# Mutating an antibody Fv against D-3-phosphoglycerate dehydrogenase

The target is bacterial D-3-phosphoglycerate dehydrogenase: MAKVSLEKDKIKFLLVEGVHQKALESLRAAGYTNIEFHKGALDDEQLKESIRDAHFIGLRSRTHLTEDVINAAEKLVAIGCFCIGTNQVDLDAAAKRGIPGI

The starting Fv, numbered sequentially along each chain: VH: EVQLVESGAEVKKPGSSVKVSCKASGGTFSTYYYSWVRQAPGQGLEWMGRIKPITGITRYAQKFQGRVTITADESTSTAYMELSSLRSEDTAVYYCARTGDGLSYTILAYWGQGTTVTVSS VL: QSALTQPASVSGSLGQSVTISCTGTSSNIGGDVYVSWYQQHPGKAPNLMIYDDIRASGVSNRFSGSKSGNTASLTISGLQAEDEADYYCSSGAGGLTQVFGGGTKLTVL

Predicted starting complex, target first:
């Protein structure tokens, strides 16, 4: 069984709704370069496209991680929610994938 | 250092197709967005479409929908744009462009040298 | 017809400032999208200068970008001869697409 060790330039962070500008600076300082940053929320089609290769996503209240989106997120490891509650995230779909929701 | 090297100039007849290549170096080919932008003589820039190679997902400008096909070959780090049913008004310079690290798919940070396609009878 | 409207030409004298406008709609420039600006010298590929108010790497601080409502602006201060070029704005648009303005020829007098 081959172990996959990802280089920092292949680990994708998807940051939407202007979230974590400070985190963007910290990620770049730590050597991560594969960062996709959006000022606004992504609609369902945009989100499915961008999240497919993402390992991490940071979002706020306008972005919805539906079951369809979570199932499209083939490489997603973690979700960072920066809003009150997690009702925009399909927690049942995330739990089936073993993806922690914050 | 990022480089985008496009294929050579082409002369085509109306009704035919052209396929322009864009070989990328400097960075991981598959994880960036690649757009195709054309410029007719004396005219402005016109976005045609884009691809993200790792997912194969494409988007096309409505004007070119049905005539343009954008593809990518990860093994050769090369993106392609094919335009079919050529007309004289398709005479233009065709640029490929790539996004930068951590930039949105609409921000075209790196550009190829351009490929001149001439459509004449 | 381009989806974004730019003046066809602008001019300014050496050392002065000029502003190039780019007007769209709420579905592009006026939305939560980036607006980017490209400089093109004759016979050359376009070169990214600014996205929103952020200068691309290596771009002089004489270049600045802003937007208000449906209009984005590129301002070039301390005009130099090398600034004479065509300038294009571009914006994200609906359906995960992108549009360019018609371009502005800047003449340095």
């Amino acid at each position: 069984m081959a172990k996959v060790s990802l280089e920092k330039d292949k680990i994708k962070f998807l940051l939407v709704e202007g979230v974590h500008q400070k985190a963007l600076e910290s990620l770049r300082a730590a050597g991560y370069t594969n960062i996709e940053f959006h000022k606004g929320a992504l609609d369902d089609e945009q989100l499915k496209e961008s999240i497919r290769d993402a390992h991490f996503i940071g979002l706020r209240s306008r972005t919805h991680l539906t079951e369809d989106v979570i199932n499209a997120a083939e490489k997603l490891v973690a979700i960072g929610c920066f809003c009150i509650g997690t009702n925009q995230v399909d927690l049942d779909a995330a739990a089936k994938r073993g993806i922690p929701g914050i | 250092e990022v480089q985008l090297v496009e294929s050579g100039a082409e002369v085509k007849k109306p009704g035919s197709s052209v396929k322009v290549s864009c070989k990328a170096s400097g960075g991981t080919f598959s994880t960036y967005y690649y757009s195709w932008v054309r410029q007719a003589p004396g005219q402005g820039l016109e976005w045609m479409g884009r691809i993200k190679p790792i997912t194969g997902i494409t988007r096309y400008a409505q004007k070119f929908q049905g005539r343009v096909t954008i593809t990518a070959d990860e093994s050769t780090s090369t993106a392609y744009m094919e335009l079919s049913s050529l007309r004289s008004e398709d005479t233009a310079v065709y640029y490929c462009a790539r996004t930068g690290d951590g930039l949105s798919y609409t921000i075209l940070a790196y550009w190829g040298q351009g490929t001149t396609v001439t459509v004449s009878s | 017809q381009s989806a974004l409207t730019q003046p066809a030409s602008v001019s300014g004298s050496l050392g002065q400032s000029v502003t190039i406008s780019c007007t769209g709609t709420s579905s592009n420039i006026g939305g939560d999208v980036y607006v980017s600006w490209y400089q093109q010298h004759p016979g050359k590929a376009p070169n990214l200068m600014i996205y929103d108010d952020i200068r691309a790497s290596g771009v002089s601080n004489r270049f600045s970008g802003s937007k208000s409502g449906n209009t984005a602006s590129l301002t070039i201060s301390g005009l130099q001869a090398e600034d004479e070029a065509d300038y294009y704005c571009s914006s994200g648009a609906g359906g995960l697409t992108q549009v360019f303005g018609g371009g502005t020829k800047l003449t340095v007098l």

All structures and binding effects here are computed predictions, plausible perhaps, but never measured.

## VH I54P and VL D52S

VH I54 grazes target D53, and VL D52 forms a salt bridge with target K39. After these mutations, binding is predicted to deteriorate, so the starting Fv remains the template. The mutant has no reliable pose, which leaves loss of the salt bridge as only a guess at the cause.

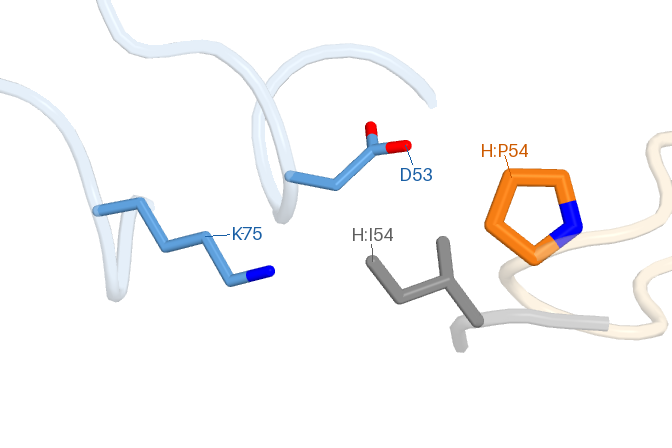
VH I54P near target D53 and K75, with the old side chain gray, the new one orange and target residues blue. The close-ups each come from a single predicted structure, whose polar contacts are dashed; the text follows the consensus of the predictions, so the two can differ.

## VH Y105R/T106W

VH Y105 rests against target H38, while VH T106 has no stable contact. Predicted binding improves greatly over the template, and this mutant replaces it.

VH R105 bridges to target E36 and E49 and hydrogen-bonds to S50 and the Q46 backbone. VH W106 lies against target L42 and Q46, and VH G102 gains a backbone bond with target F37. Both charge pairing and added aromatic surface could contribute.

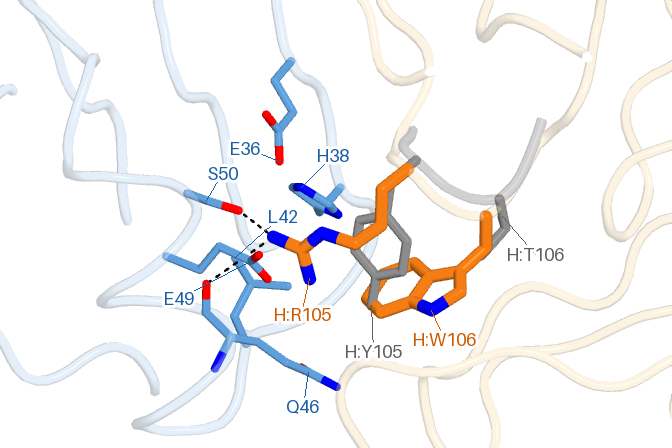
VH Y105R/T106W with target E36, H38, L42, Q46, E49 and S50.

## VH D101L/R105K

VH D101 has a backbone hydrogen bond to target R28, and VH R105 spans target E36 and E49. Think of this pair as a large downgrade to predicted binding.

VH L101 packs against target R28 and T33. VH K105 keeps target E49 and S50 but drops E36 and Q46, perhaps because one amine cannot serve as many partners as arginine's guanidinium group.

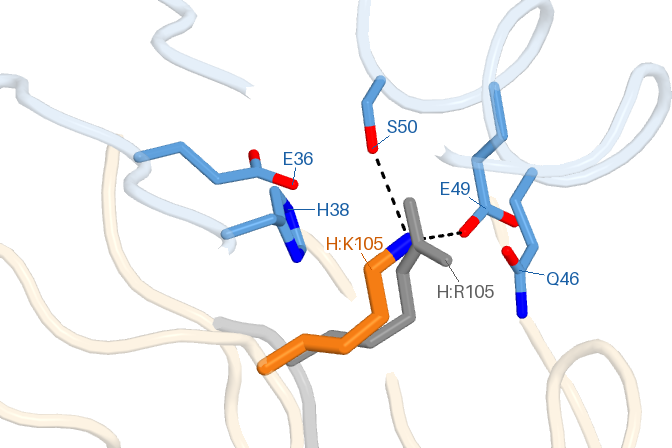
VH R105K with target E36, H38, Q46, E49 and S50.

## VH T99R/L103E/R105Y

VH T99 has no regular partner, VH L103 brushes target residues 35–37, and VH R105 holds its two salt bridges. Modelled binding deteriorates after the triple mutation.

VH R99 bonds to the target I35 backbone, VH E103 remains a marginal contact, and VH Y105 settles on target H38. These gains may not offset the lost arginine bridges and the VH G102 bond to target F37.

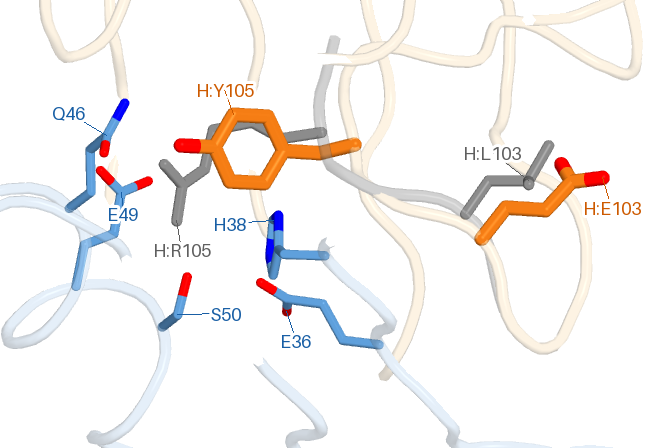
VH L103E/R105Y with target E36, H38, Q46, E49 and S50.

## VH I54L/R105Y

VH I54 now sits against target D53, and VH R105 engages target E36, Q46, E49 and S50. Predicted binding deteriorates sharply versus the template.

VH L54 hardly reaches target D53, and VH Y105 trades the polar network for packing on target H38. VH W106 also leaves target Q46, so several losses probably add up.

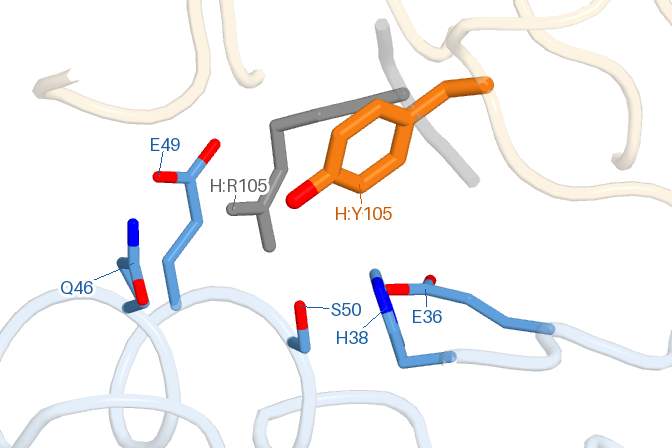
VH R105Y with target E36, H38, Q46, E49 and S50.

## VL D32G/Y34W

VL D32 touches target G40 and pairs with R62. VL Y34 lies against target H38 and K39, bonding to the K39 backbone. Consider this a predicted downgrade to binding.

VL W34 contacts target F37 and K39 and bonds to the F37 backbone, but VL G32 holds nothing. The larger ring apparently cannot make up for the missing salt bridge and the VH contacts lost at target E36 and H38.

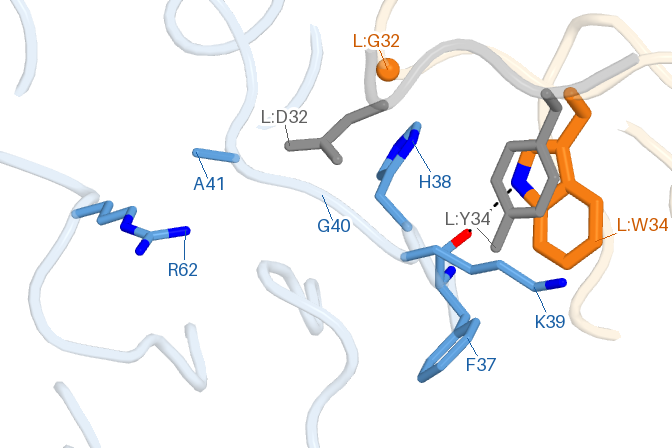
VL D32G/Y34W with target F37 through A41 and R62.

## VH T31V/R105Y and VL G92Y

VH T31 rests on target K10 and N34, VH R105 bridges target E36 and E49, and VL G92 has no lasting contact. Binding is predicted to improve after these mutations, giving a new template.

VH V31 keeps the same partners. VH Y105 packs against target H38 and bonds to Q46, while VL Y92 bonds to target D43 and leans on Q46. Backbone pairing with target F37 shifts from VH G102 to VH L103 and S104. That pairing and the new VL contacts may explain why the arginine is dispensable here.

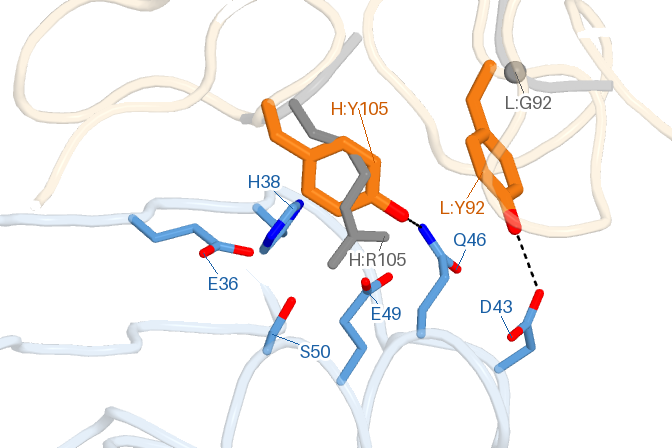
VH R105Y and VL G92Y with target E36, H38, D43, Q46, E49 and S50.

## VH Y32F/G100F

VH Y32 and G100 only skim target T33 and I35, respectively. Computed binding falls far below the template's.

Neither phenylalanine finds a stable partner, and backbone bonds from VH L103 to target F37 and VL V33 to target K39 disappear. A bulky ring replacing glycine may distort CDR-H3, though the lost tyrosine hydroxyl could also matter.

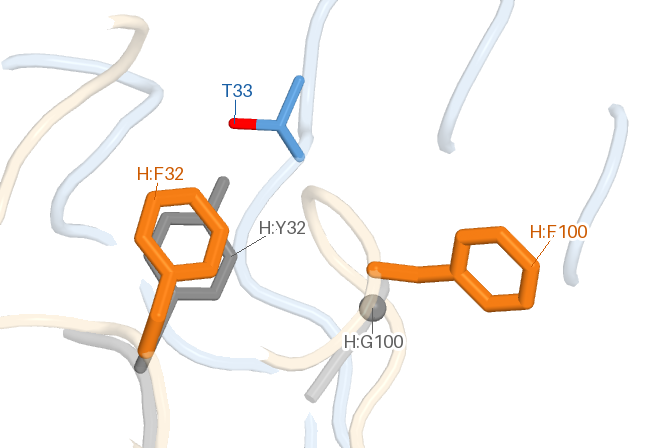
VH Y32F/G100F near target T33.

## VH S104N and VL D52E

VH S104 hydrogen-bonds to the target F37 backbone and to H38, and VL D52 pairs with target K39. Think of these mutations as a downgrade to expected binding.

VL E52 preserves its salt bridge. VH N104 merely packs against target H38, and both it and VH L103 lose their bonds to F37. Serine's short hydroxyl side chain seems a better fit beside this strand.

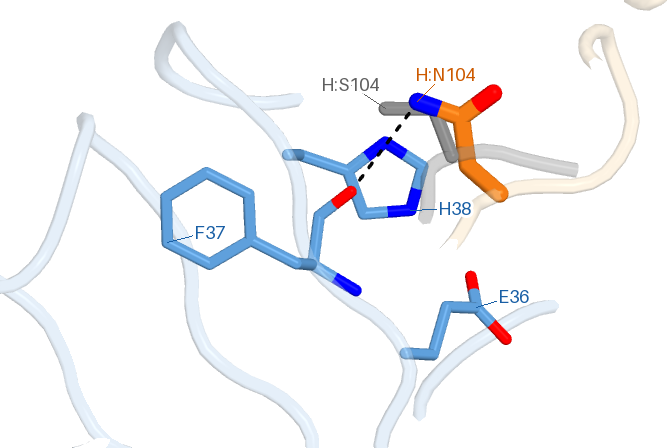
VH S104N with target E36, F37 and H38.

## VH Y32T and VL D32L/Y34D

VH Y32 grazes target T33, VL D32 contacts target G40 and R62, and VL Y34 lies along target K39. After these changes, predicted binding deteriorates severely.

VL L32 makes a backbone bond with target G40 but cannot form the R62 salt bridge, and VL D34 scarcely meets target K39. VH T32 has no steady partner, and its loop loses contacts with target D9 and K10. Weakening on both chains probably explains the size of the drop.

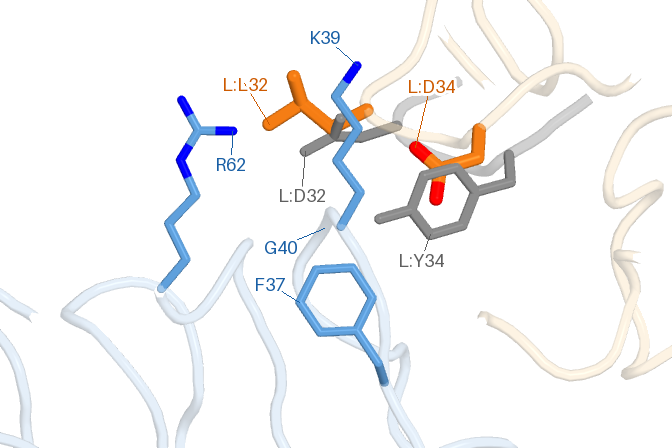
VL D32L/Y34D with target F37, K39, G40 and R62.

## VH V31L/L103Y and VL Y92R

VH V31 touches target K10 and N34, VH L103 pairs with the target F37 backbone, and VL Y92 engages target D43 and Q46. Modelled binding deteriorates versus the template.

VH Y103 packs against target L24, R28 and F37 and bonds to R28 and the I35 backbone. However, VH L31 loses target N34, and VL R92 only brushes target Q46. Losses elsewhere seem to outweigh one well-connected residue.

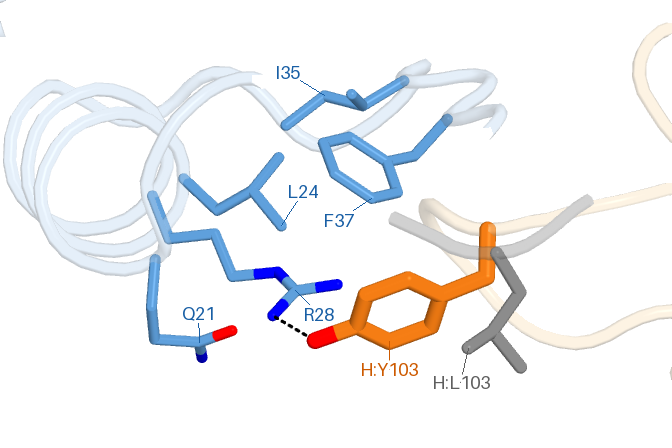
VH L103Y with target Q21, L24, R28, I35 and F37.

## VH G27P/I57N and VL D52T

VH G27 has no persistent contact, VH I57 rests on target E49, and VL D52 bridges to target K39. Count this as a predicted downgrade to binding.

VH P27 grazes target D9 and VH N57 adds a hydrogen bond to target E49, but VL T52 lets go of target K39. Removing that lysine's acidic partner is a likely cost.

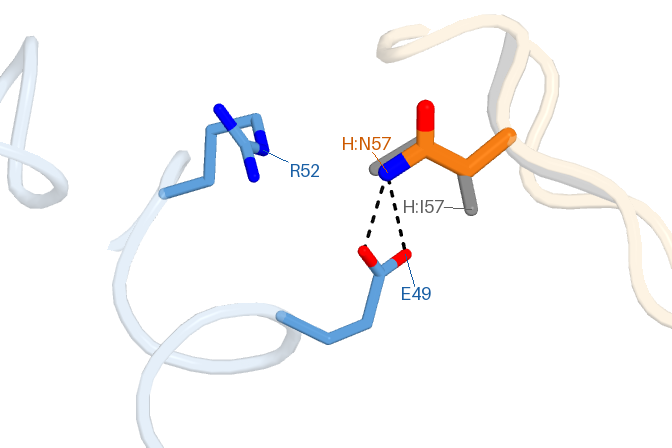
VH I57N with target E49 and R52.

## VH G27L/G100T/S104T

VH G27 lacks a partner, VH G100 skims target I35, and VH S104 bonds to target F37 and H38. Binding is expected to deteriorate with these mutations.

VH L27 and T100 gain little or no contact. VH T104 retains target H38, but it and VH L103 lose their bonds to F37. As with asparagine, extra bulk in this stretch may disturb the backbone pairing.

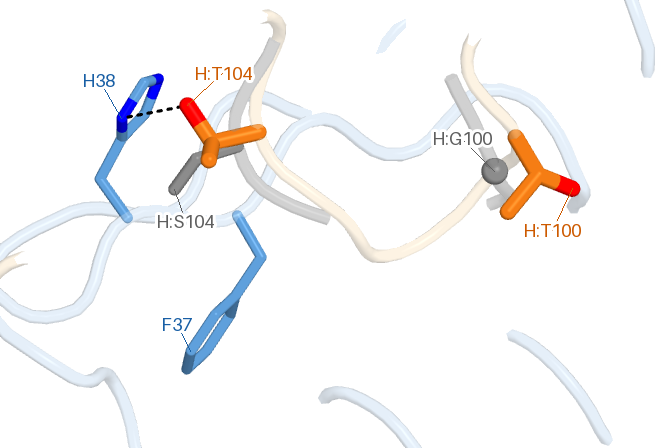
VH G100T/S104T with target F37 and H38.

## VH D101S and VL S57P

VH D101 has a backbone bond to target R28 and touches T33, while VL S57 makes no stable contact. Predicted binding improves over the template, and both mutations carry forward.

VH S101 keeps the bond to target R28 and adds one to the T33 backbone. That is a plausible source of the gain, although VL P57, still without a target contact, could help indirectly by stiffening its loop.

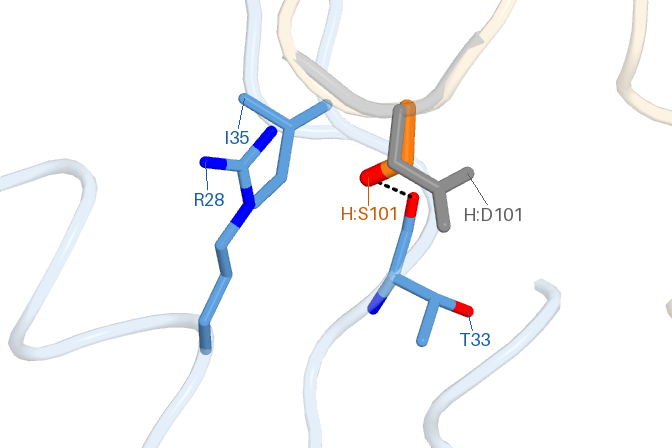
VH D101S with target R28, T33 and I35.

## VH Y33K/G102I

VH Y33 packs against and hydrogen-bonds to target E36, and VH G102 pairs with the target I35 backbone. Think of this as a major downgrade to computed binding.

No trustworthy pose emerges, so contacts cannot explain the result. Isoleucine may crowd the strand, and a lysine near a glutamate does not guarantee a salt bridge.

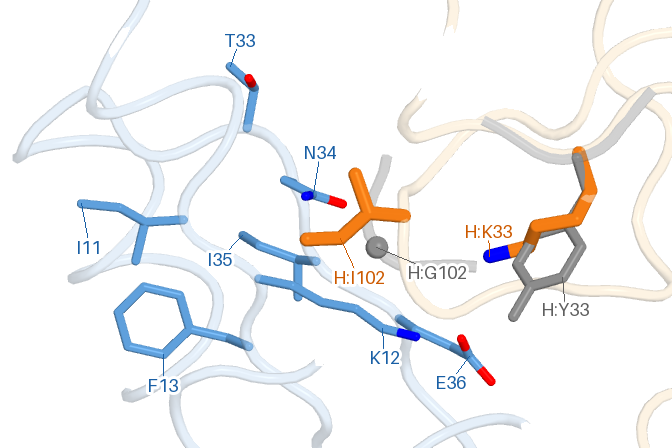
VH Y33K/G102I laid onto the template's pose, with target I11 through F13 and T33 through E36.

## VH L103G and VL L96E

VH L103 bonds to the target F37 backbone, and VL L96 nestles against target E45, Q46 and E49. After this pair, predicted binding deteriorates greatly.

VH G103 still pairs with the strand, though VH S101 loses its hydrogen bonds. VL E96 bonds to the target Q46 backbone but brings negative charge close to target D43 and E49. Repulsion and a looser CDR-H3 are both likely contributors.

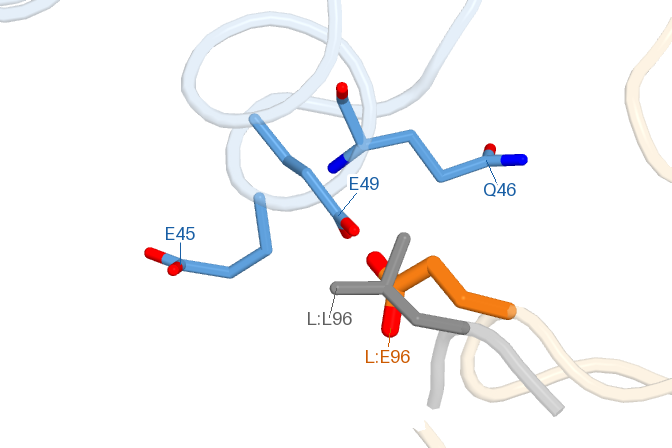
VL L96E with target E45, Q46 and E49.

## VH Y105S/W106S and VL D32E

Both VH aromatics lie against target H38, with VH Y105 also bonding to target Q46. VL D32 engages target G40 and R62. Modelled binding declines versus the template.

VL E32 keeps the salt bridge but loses the backbone bond to target G40. The serines largely abandon target H38, and VH S104 loses its bond there too. The rings probably both cover the histidine and position their neighbor.

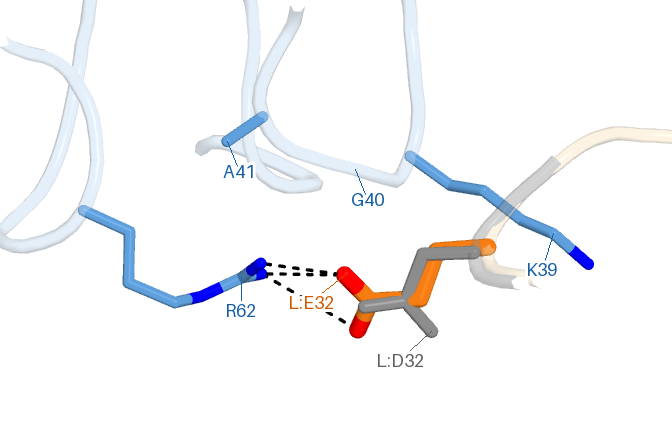
VL D32E with target K39, G40, A41 and R62.

## VH Y105R and VL L96Y

VH Y105 contacts target H38 and Q46, and VL L96 touches target E45, Q46 and E49. Read this as a downgrade to predicted binding.

VH R105 reaches target E36 and S50 without its earlier E49 bridge, and VL Y96 retains only target E45. VH S104 and W106 lose target H38. Arginine's value here appears to depend on its neighbors.

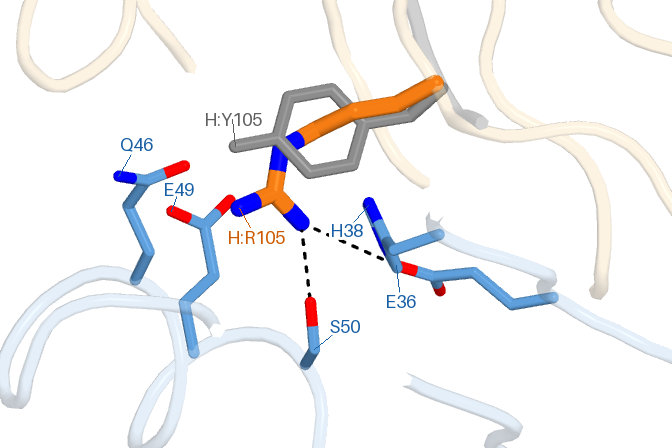
VH Y105R with target E36, H38, Q46, E49 and S50.

## The resulting design

The best design carries VH T31V/D101S/T106W and VL S57P/G92Y. Its interface is confidently modelled, and it is predicted to bind far better than the starting Fv.

Its sequence: VH: EVQLVESGAEVKKPGSSVKVSCKASGGTFSVYYYSWVRQAPGQGLEWMGRIKPITGITRYAQKFQGRVTITADESTSTAYMELSSLRSEDTAVYYCARTGSGLSYWILAYWGQGTTVTVSS VL: QSALTQPASVSGSLGQSVTISCTGTSSNIGGDVYVSWYQQHPGKAPNLMIYDDIRAPGVSNRFSGSKSGNTASLTISGLQAEDEADYYCSSYAGGLTQVFGGGTKLTVL

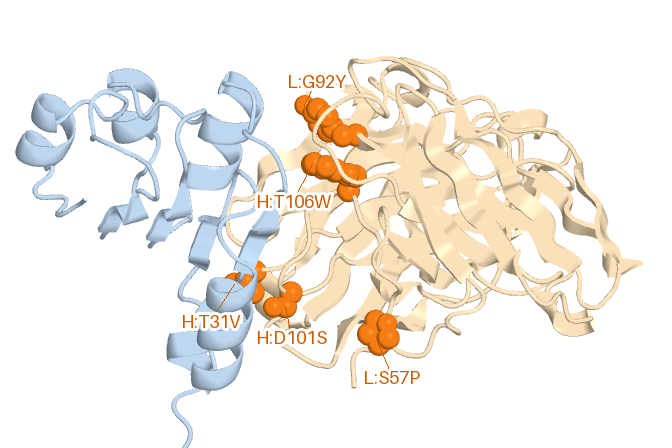
The final complex, with the target pale blue, the binder pale orange and side chains that differ from the start as orange spheres.

## What this target wants from a binder

The predictions favor a CDR-H3 whose backbone, at VH 102–104, pairs with target I35 and F37. Small residues at VH G100, S101, G102 and S104 suit that arrangement, followed by aromatics at VH 105 and 106 against target H38. Arginine at VH 105 is an alternative, favored where it reaches both target E36 and E49.

Around this loop, the favored designs match charges: VL D32 and D52 meet target R62 and K39, while VH K52 and R59 meet target D53 and E49. Tyrosines at VH 33, VL 34 and VL 92 pack against target E36, K39 and Q46, respectively, and VL L96 offers an uncharged surface to the acidic helix.

Because the mutations come in groups, each preference is an inference. The predictions argue against adding bulk at the small CDR-H3 positions, removing the VL acids, shrinking the interface aromatics, or placing negative charge beside target D43 and E49.